# Fitting a nanobody to the spore protein Tlp

How does a binder get a grip on a surface that water already serves so well? The spore protein Tlp, from Bacillales, presents helices rich in glutamate, lysine and asparagine. Covering such groups strips away their water, a cost the binder has to repay with well-placed hydrogen bonds, paired charges or the burial of whatever greasy surface it can reach.

The target sequence, which may be one domain of the protein: MKNNRHEVFNKGSENAISLGKMINNTKENIHEAEISKEFALPDELENIEEKNARRRTAIAELEEQIKERKAAKARRESFK

The starting nanobody (VHH): EVQLVESGGGLVQPGGSLRLSCAASGFTFSDSDMSWVRQAPGKGLEWIGRIASKGELKYNPSLESLVTISRDNSKNTLYLQMNSLRAEDTATYYCARLKWSSDGTEIRRDYWGQGTTVTVSS

Predicted structure:
């Protein structure tokens, strides 16, 4: 299975910090979009809900990548 | 270059009606979504409603029965009709142009006017 997100993982702890910033930016976008739902027409509301669902999935994937990086780092350090 | 000029405010008695106007210039009004907001003295901004370029409406549910938004694209003018006014409707009323983010999930007021003041007093 192709996984286009593996290229993002090549930079150790800076990649983990970058992933954390991506998560925070995505959470902020979800929040702003939730505010906009109050003003939305039905078609606009459907678009917002669909894209926020994708954003939540992207956050879950990024959080899993951070967990994998922390586990891999802990394994490397245990060989010392 | 974008200008929005509100007018029609003034002193009105409780129970009265008032129509506010917003004259738009410097952009293609007929392609723009527009909104009304108000700010009572010492309070934050309160959204009243919006009208899409094609005329579809969305109102703040707490104000929906009291207000009507309309537009006349041939005159580049946005309107707010207010009925059954009470003292709590005393506020400065602003029109604003709306801009959606490119993915259509976030809405912003990118231009608004100086406002017109409505005072409801017995």

Every structure and binding effect described here comes from prediction, and none has been measured. Residues are numbered sequentially along each chain, not by an antibody scheme. Each mutant is compared with the working design, the highest-ranked sequence up to that point.

## T105R

What happens when a small threonine in the binder's CDR3 loop becomes a long, positive arginine? The calculation disfavors T105R. Neither the start nor the mutant can be placed on Tlp with confidence, so no contact explains the result. An abundance of glutamates on the target does not guarantee that an added positive charge helps.

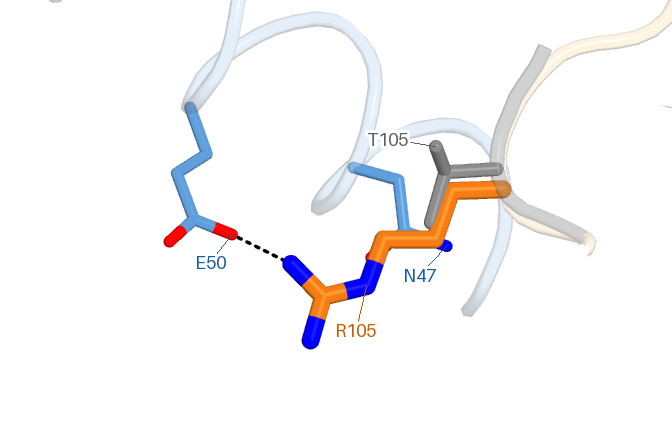
T105R near target N47 and E50, with the old binder laid onto the new pose, the old side chain gray, the new one orange and target residues blue. Each close-up shows one of several predicted models, with close polar atoms joined by dashes; the text goes by what most predictions agree on, which may be fewer bonds.

## R50Q

What about taking a positive charge away, this time in the binder's CDR2? R50Q is disfavored. Glutamine can still form hydrogen bonds, but it is shorter than arginine and cannot make a salt bridge. With the binding geometry uncertain before and after, we cannot say which difference matters. R50 stays.

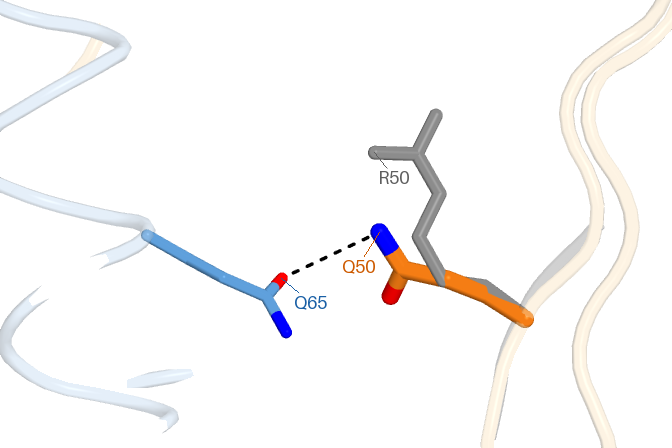
R50Q near target Q65, with the old binder laid onto the new pose.

## T105V

Suppose binder position 105 keeps its shape but trades its hydroxyl for a methyl group: how does valine fare? The calculation disfavors T105V as well. The two side chains are nearly the same size, which suggests some value in the hydroxyl, though neither model is reliable enough to name a partner for it.

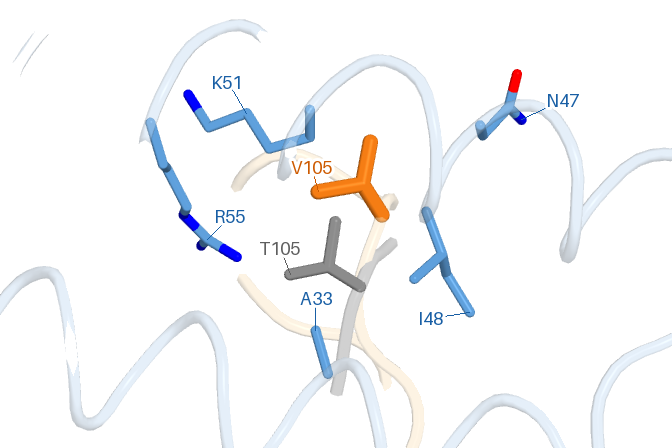
T105V with target A33, N47, I48, K51 and R55.

## G104T

One step back along CDR3, what does a side chain do where glycine had none? G104T comes out disfavored. Glycine fits tight spaces and allows backbone angles that a branched threonine resists. Either property could matter, but that is an inference from chemistry, since neither complex has a dependable arrangement.

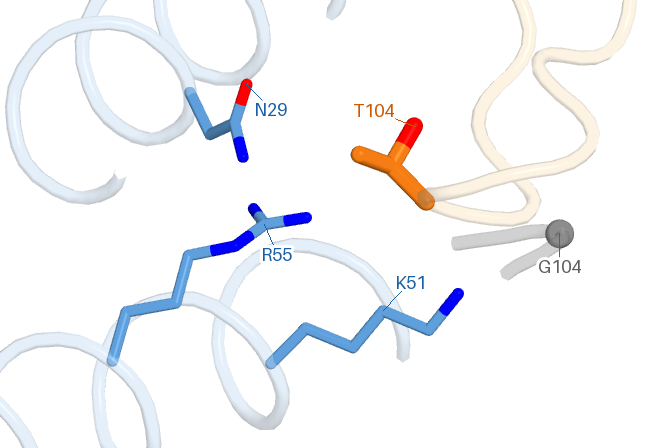
G104T with target N29, K51 and R55, the old binder superimposed on the new pose.

## T105Q

How does a longer, neutral polar group do at binder position 105? T105Q is disfavored relative to the start. Again there are no trustworthy contacts to compare. Read alongside arginine and valine, the result suggests that neither polarity nor shape alone replaces threonine.

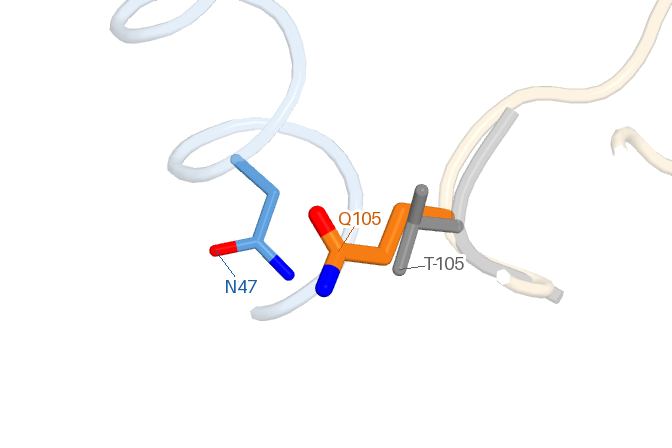
T105Q beside target N47, with the old binder laid onto the new pose.

## G104V

Does the answer at binder position 104 change if the added side chain is purely hydrocarbon? It does not: the calculation disfavors G104V. The placement on Tlp remains unresolved. Since threonine and valine differ in polarity but share a branched shape, added bulk or lost backbone freedom is the likelier cause.

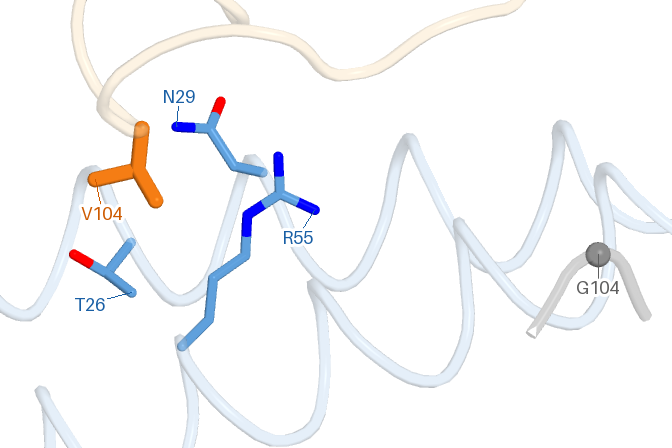
G104V with target T26, N29 and R55, the old binder overlaid on the new pose.

## T105W

And what of a large aromatic ring at binder position 105? T105W is also disfavored. Tryptophan offers plenty of surface to bury, but the mutant, like the start, settles into no convincing complex, so the cause is unclear. The starting sequence is still the working design.

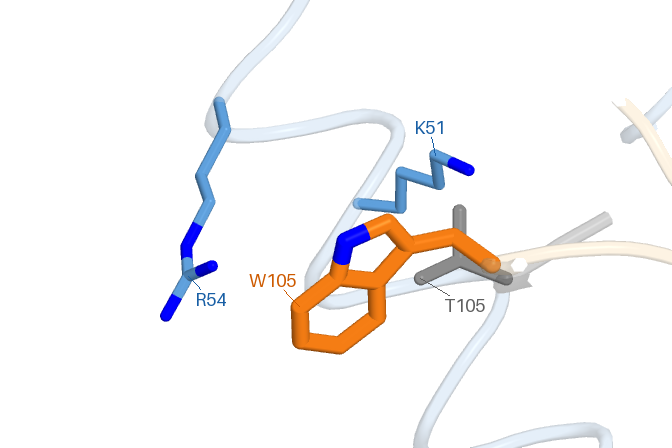
T105W near target K51 and R54, with the old binder laid onto the new pose.

## E106H

What follows when the next CDR3 residue changes from an acid to a mostly neutral ring? The calculation favors E106H, and this mutant becomes the working design. Where the glutamate version had no reliable placement, we now have an interface to read. Binder H106 hydrogen-bonds to the backbone of target N29 and rests against N29 and E32.

A glutamate in that spot would sit near the like charge of target E32. Histidine plausibly removes that repulsion while supplying a flat face and a hydrogen-bond donor.

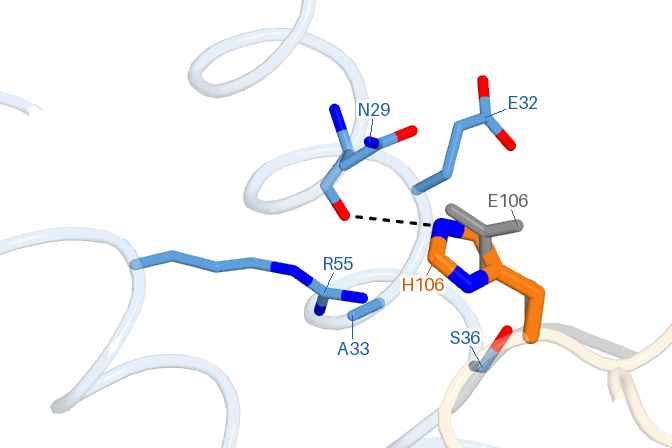
E106H with target N29, E32, A33, S36 and R55.

## D103Q

CDR3 has another acid, so what does neutralizing that one do? D103Q is strongly disfavored. In the working design, binder D103 forms a salt bridge with target R55 and a backbone hydrogen bond with target N47. With glutamine, the complex is no longer confidently predicted.

The lost charge pair is the natural suspect. Notice that two acids in one loop can deserve opposite treatment, depending on what lies across from each.

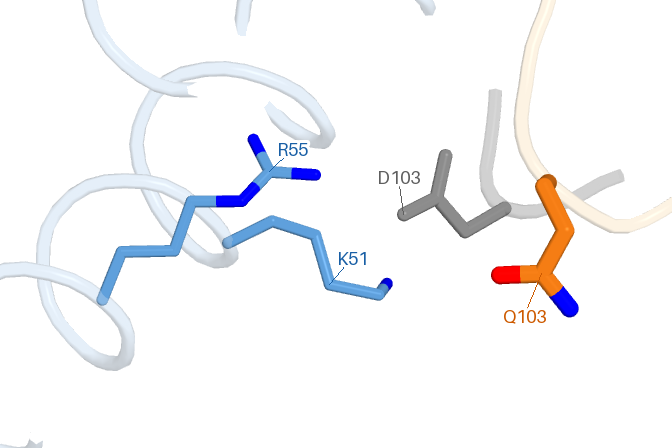
D103Q near target K51 and R55, with the mutant laid onto the earlier design's pose.

## I107F

Isoleucine and phenylalanine are both hydrophobic, but are they interchangeable in CDR3? The calculation disfavors I107F by a wide margin. Binder I107 lies against target F39 and makes a backbone hydrogen bond with target S36, whereas the mutant has no well-defined position on Tlp. A longer, rigid ring may not fit without shifting the backbone that holds this bond.

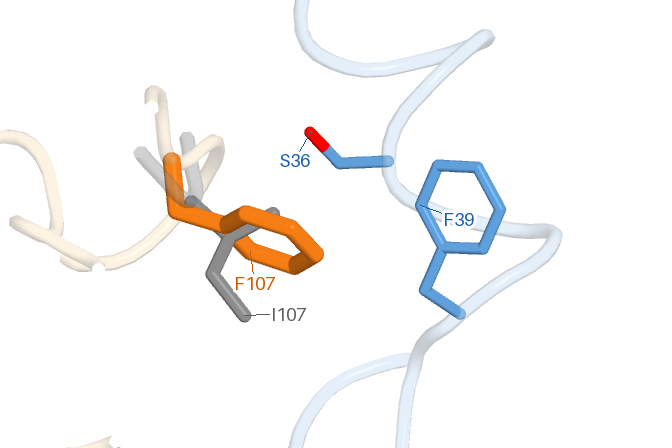
I107F beside target S36 and F39.

## W100Q

How does the binder respond when a CDR3 tryptophan gives way to a smaller, polar amide? W100Q is heavily disfavored. Binder W100 nestles against target E44 and I48, and no credible arrangement survives its replacement by glutamine. Target I48 is hydrocarbon, as is the stem of E44, so an amide probably makes a poor cover for this patch.

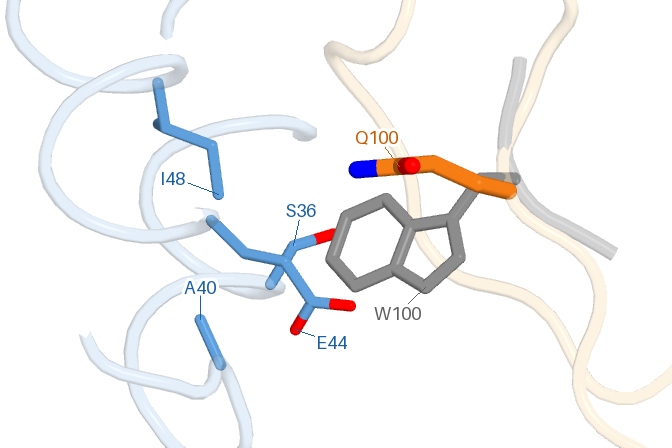
W100Q with target S36, A40, E44 and I48.

## I107Y

Back at binder position 107, what about a ring that carries a hydroxyl? I107Y, too, is strongly disfavored. Isoleucine's contacts with target S36 and F39 give way to an uncertain complex. Two aromatic residues have now fared alike, which points to shape more than polarity, and the working design keeps I107.

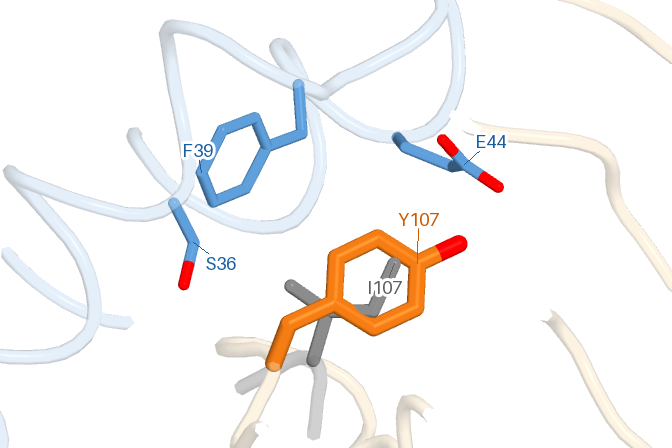
I107Y with target S36, F39 and E44.

## W100L

What if binder position 100 shrinks but stays nonpolar? W100L is favored by the calculation and joins E106H in the working design. Leucine keeps the contact with target E44 and gives up the one with I48.

The gains appear elsewhere. Binder K58 hydrogen-bonds to the backbone of target A40, binder I107 reaches that same alanine, and binder R108 forms a salt bridge with target E32. A smaller side chain may let the surfaces settle together, while the glutamine result suggests that it must also be greasy.

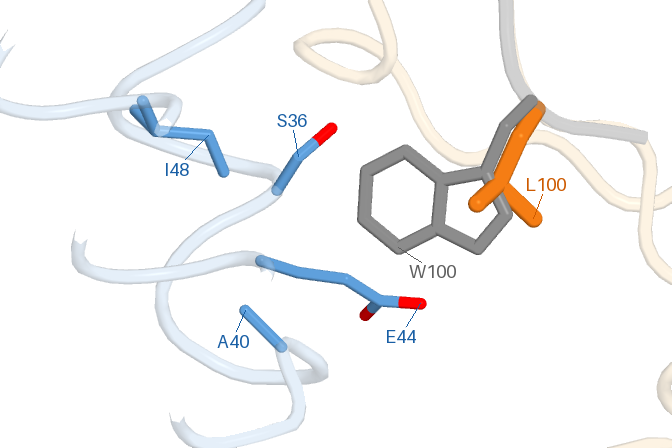
W100L with target S36, A40, E44 and I48.

## L100Y

Where does tyrosine, between leucine and tryptophan in size, fall at this CDR3 position? The calculation strongly disfavors L100Y. Leucine's packing against target E44 is replaced by a model too uncertain to interpret. Size alone cannot be the reason, because the larger tryptophan supported a defined complex. Tyrosine's shape or polar tip may be at fault, and L100 is retained.

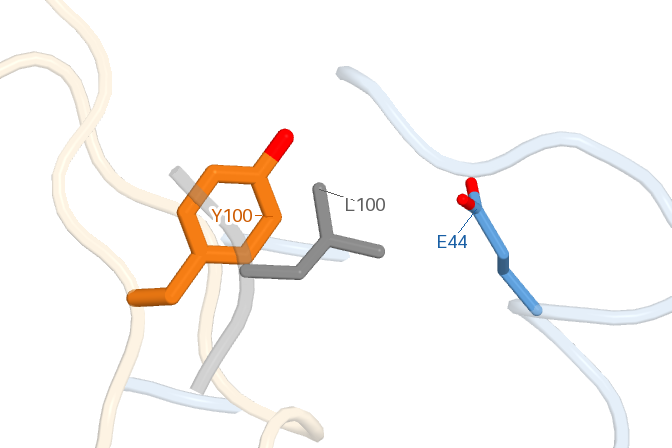
L100Y beside target E44.

## K58L

What does leucine do in place of a lysine in the binder's CDR2? K58L is sharply disfavored. Binder K58 donates a hydrogen bond to the backbone of target A40, in the loop between helices, and the mutant cannot be positioned reliably. Leucine's side chain has no donor, so the edit likely removes an anchor at this turn.

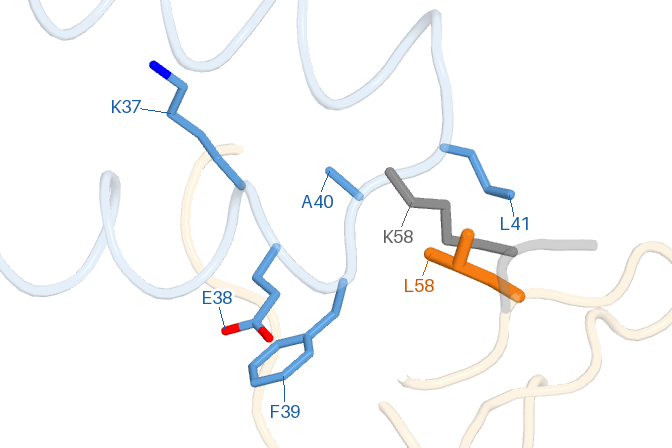
K58L with target K37, E38, F39, A40 and L41.

## G104N

Asparagine often stands in for glycine in turns, so how does it do at binder position 104? The calculation disfavors G104N, and the drop is large. Binder G104 only grazes target N47 and I48, yet the mutant loses any clear placement. Those light contacts hardly explain so large an effect. Together with the threonine and valine mutants of the starting design, the result suggests that room or flexibility is what glycine provides.

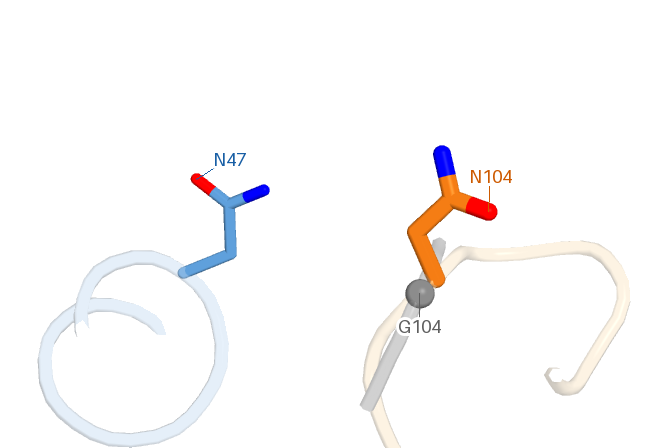
G104N beside target N47.

## R109F

What comes of exchanging a CDR3 arginine for an uncharged aromatic ring? R109F is favored and is carried into the working design. Binder R109 made only glancing contact with target F39, whereas F109 packs against it. Binder K58 also gains a hydrogen bond to the backbone of target K37.

Phenylalanine probably covers the target's ring without the cost of drawing a charge out of water. Compare binder position 107, where the same residue near the same partner was strongly disfavored: the direction of approach seems to matter as much as the chemistry.

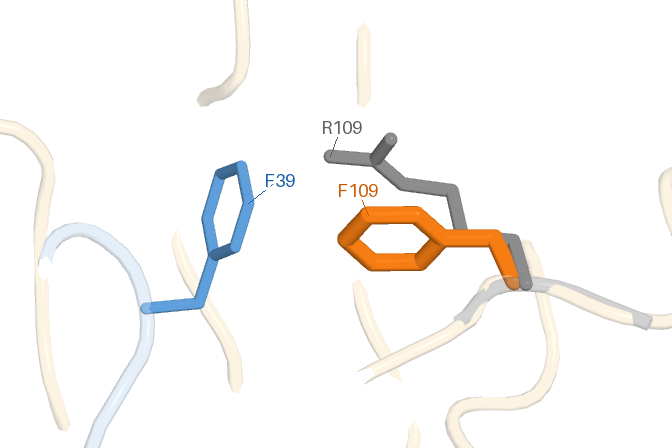
R109F beside target F39.

## The design with W100L, E106H and R109F

The best design of the series carries these three CDR3 edits. The calculation favors it by far over the start, although its predicted interface is only moderately confident.

Its sequence: EVQLVESGGGLVQPGGSLRLSCAASGFTFSDSDMSWVRQAPGKGLEWIGRIASKGELKYNPSLESLVTISRDNSKNTLYLQMNSLRAEDTATYYCARLKLSSDGTHIRFDYWGQGTTVTVSS

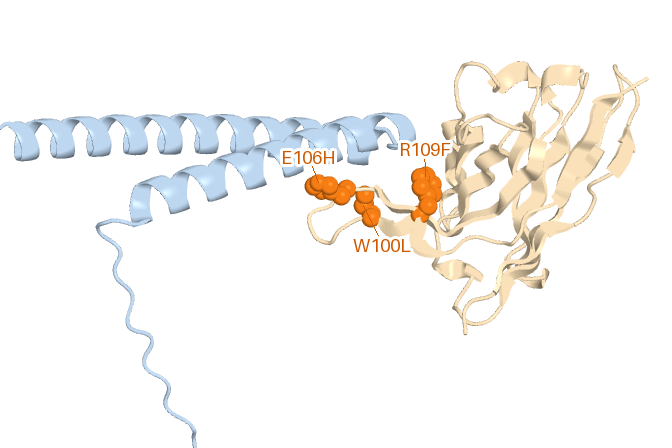
The whole final complex, with the target pale blue, the binder pale orange and the side chains from W100L, E106H and R109F as orange spheres.

So what does Tlp want from a binder? The predictions favor a hydrophobic cluster around target F39, built from binder I107, F109 and the framework residue W47. They prefer a branched aliphatic side chain at 107 and a phenyl ring at 109. At binder position 100, against target E44, they favor a medium-sized nonpolar residue.

Around the target's turn, they favor long, positive hydrogen-bond donors in CDR2. Binder K58 reaches the backbone of target K37, E38 and A40. Binder R50 bonds to the backbone of target F39, lies against L41 and pairs with E44. Binder E56 also touches target L41, and binder D33 sits near the like charge of target E44, but neither these two positions nor W47 was varied.

Along the helices, the favored pattern is an acid at binder 103 for target R55, glycine at 104 with its backbone bonded to target N47, and histidine at 106 against target N29, E32 and A33. Between them, binder T105 fits against target I48, K51 and R55 and hydrogen-bonds to R55, a role suited to a compact side chain with a hydroxyl.

On the binder, the predictions argue against an acid at 106, aromatic rings at 107, glutamine or tyrosine at 100, added bulk at 104, and enlarging T105 or removing its hydroxyl. They likewise favor keeping the charges of R50, K58 and D103, each of which has a specific partner in the modelled complex.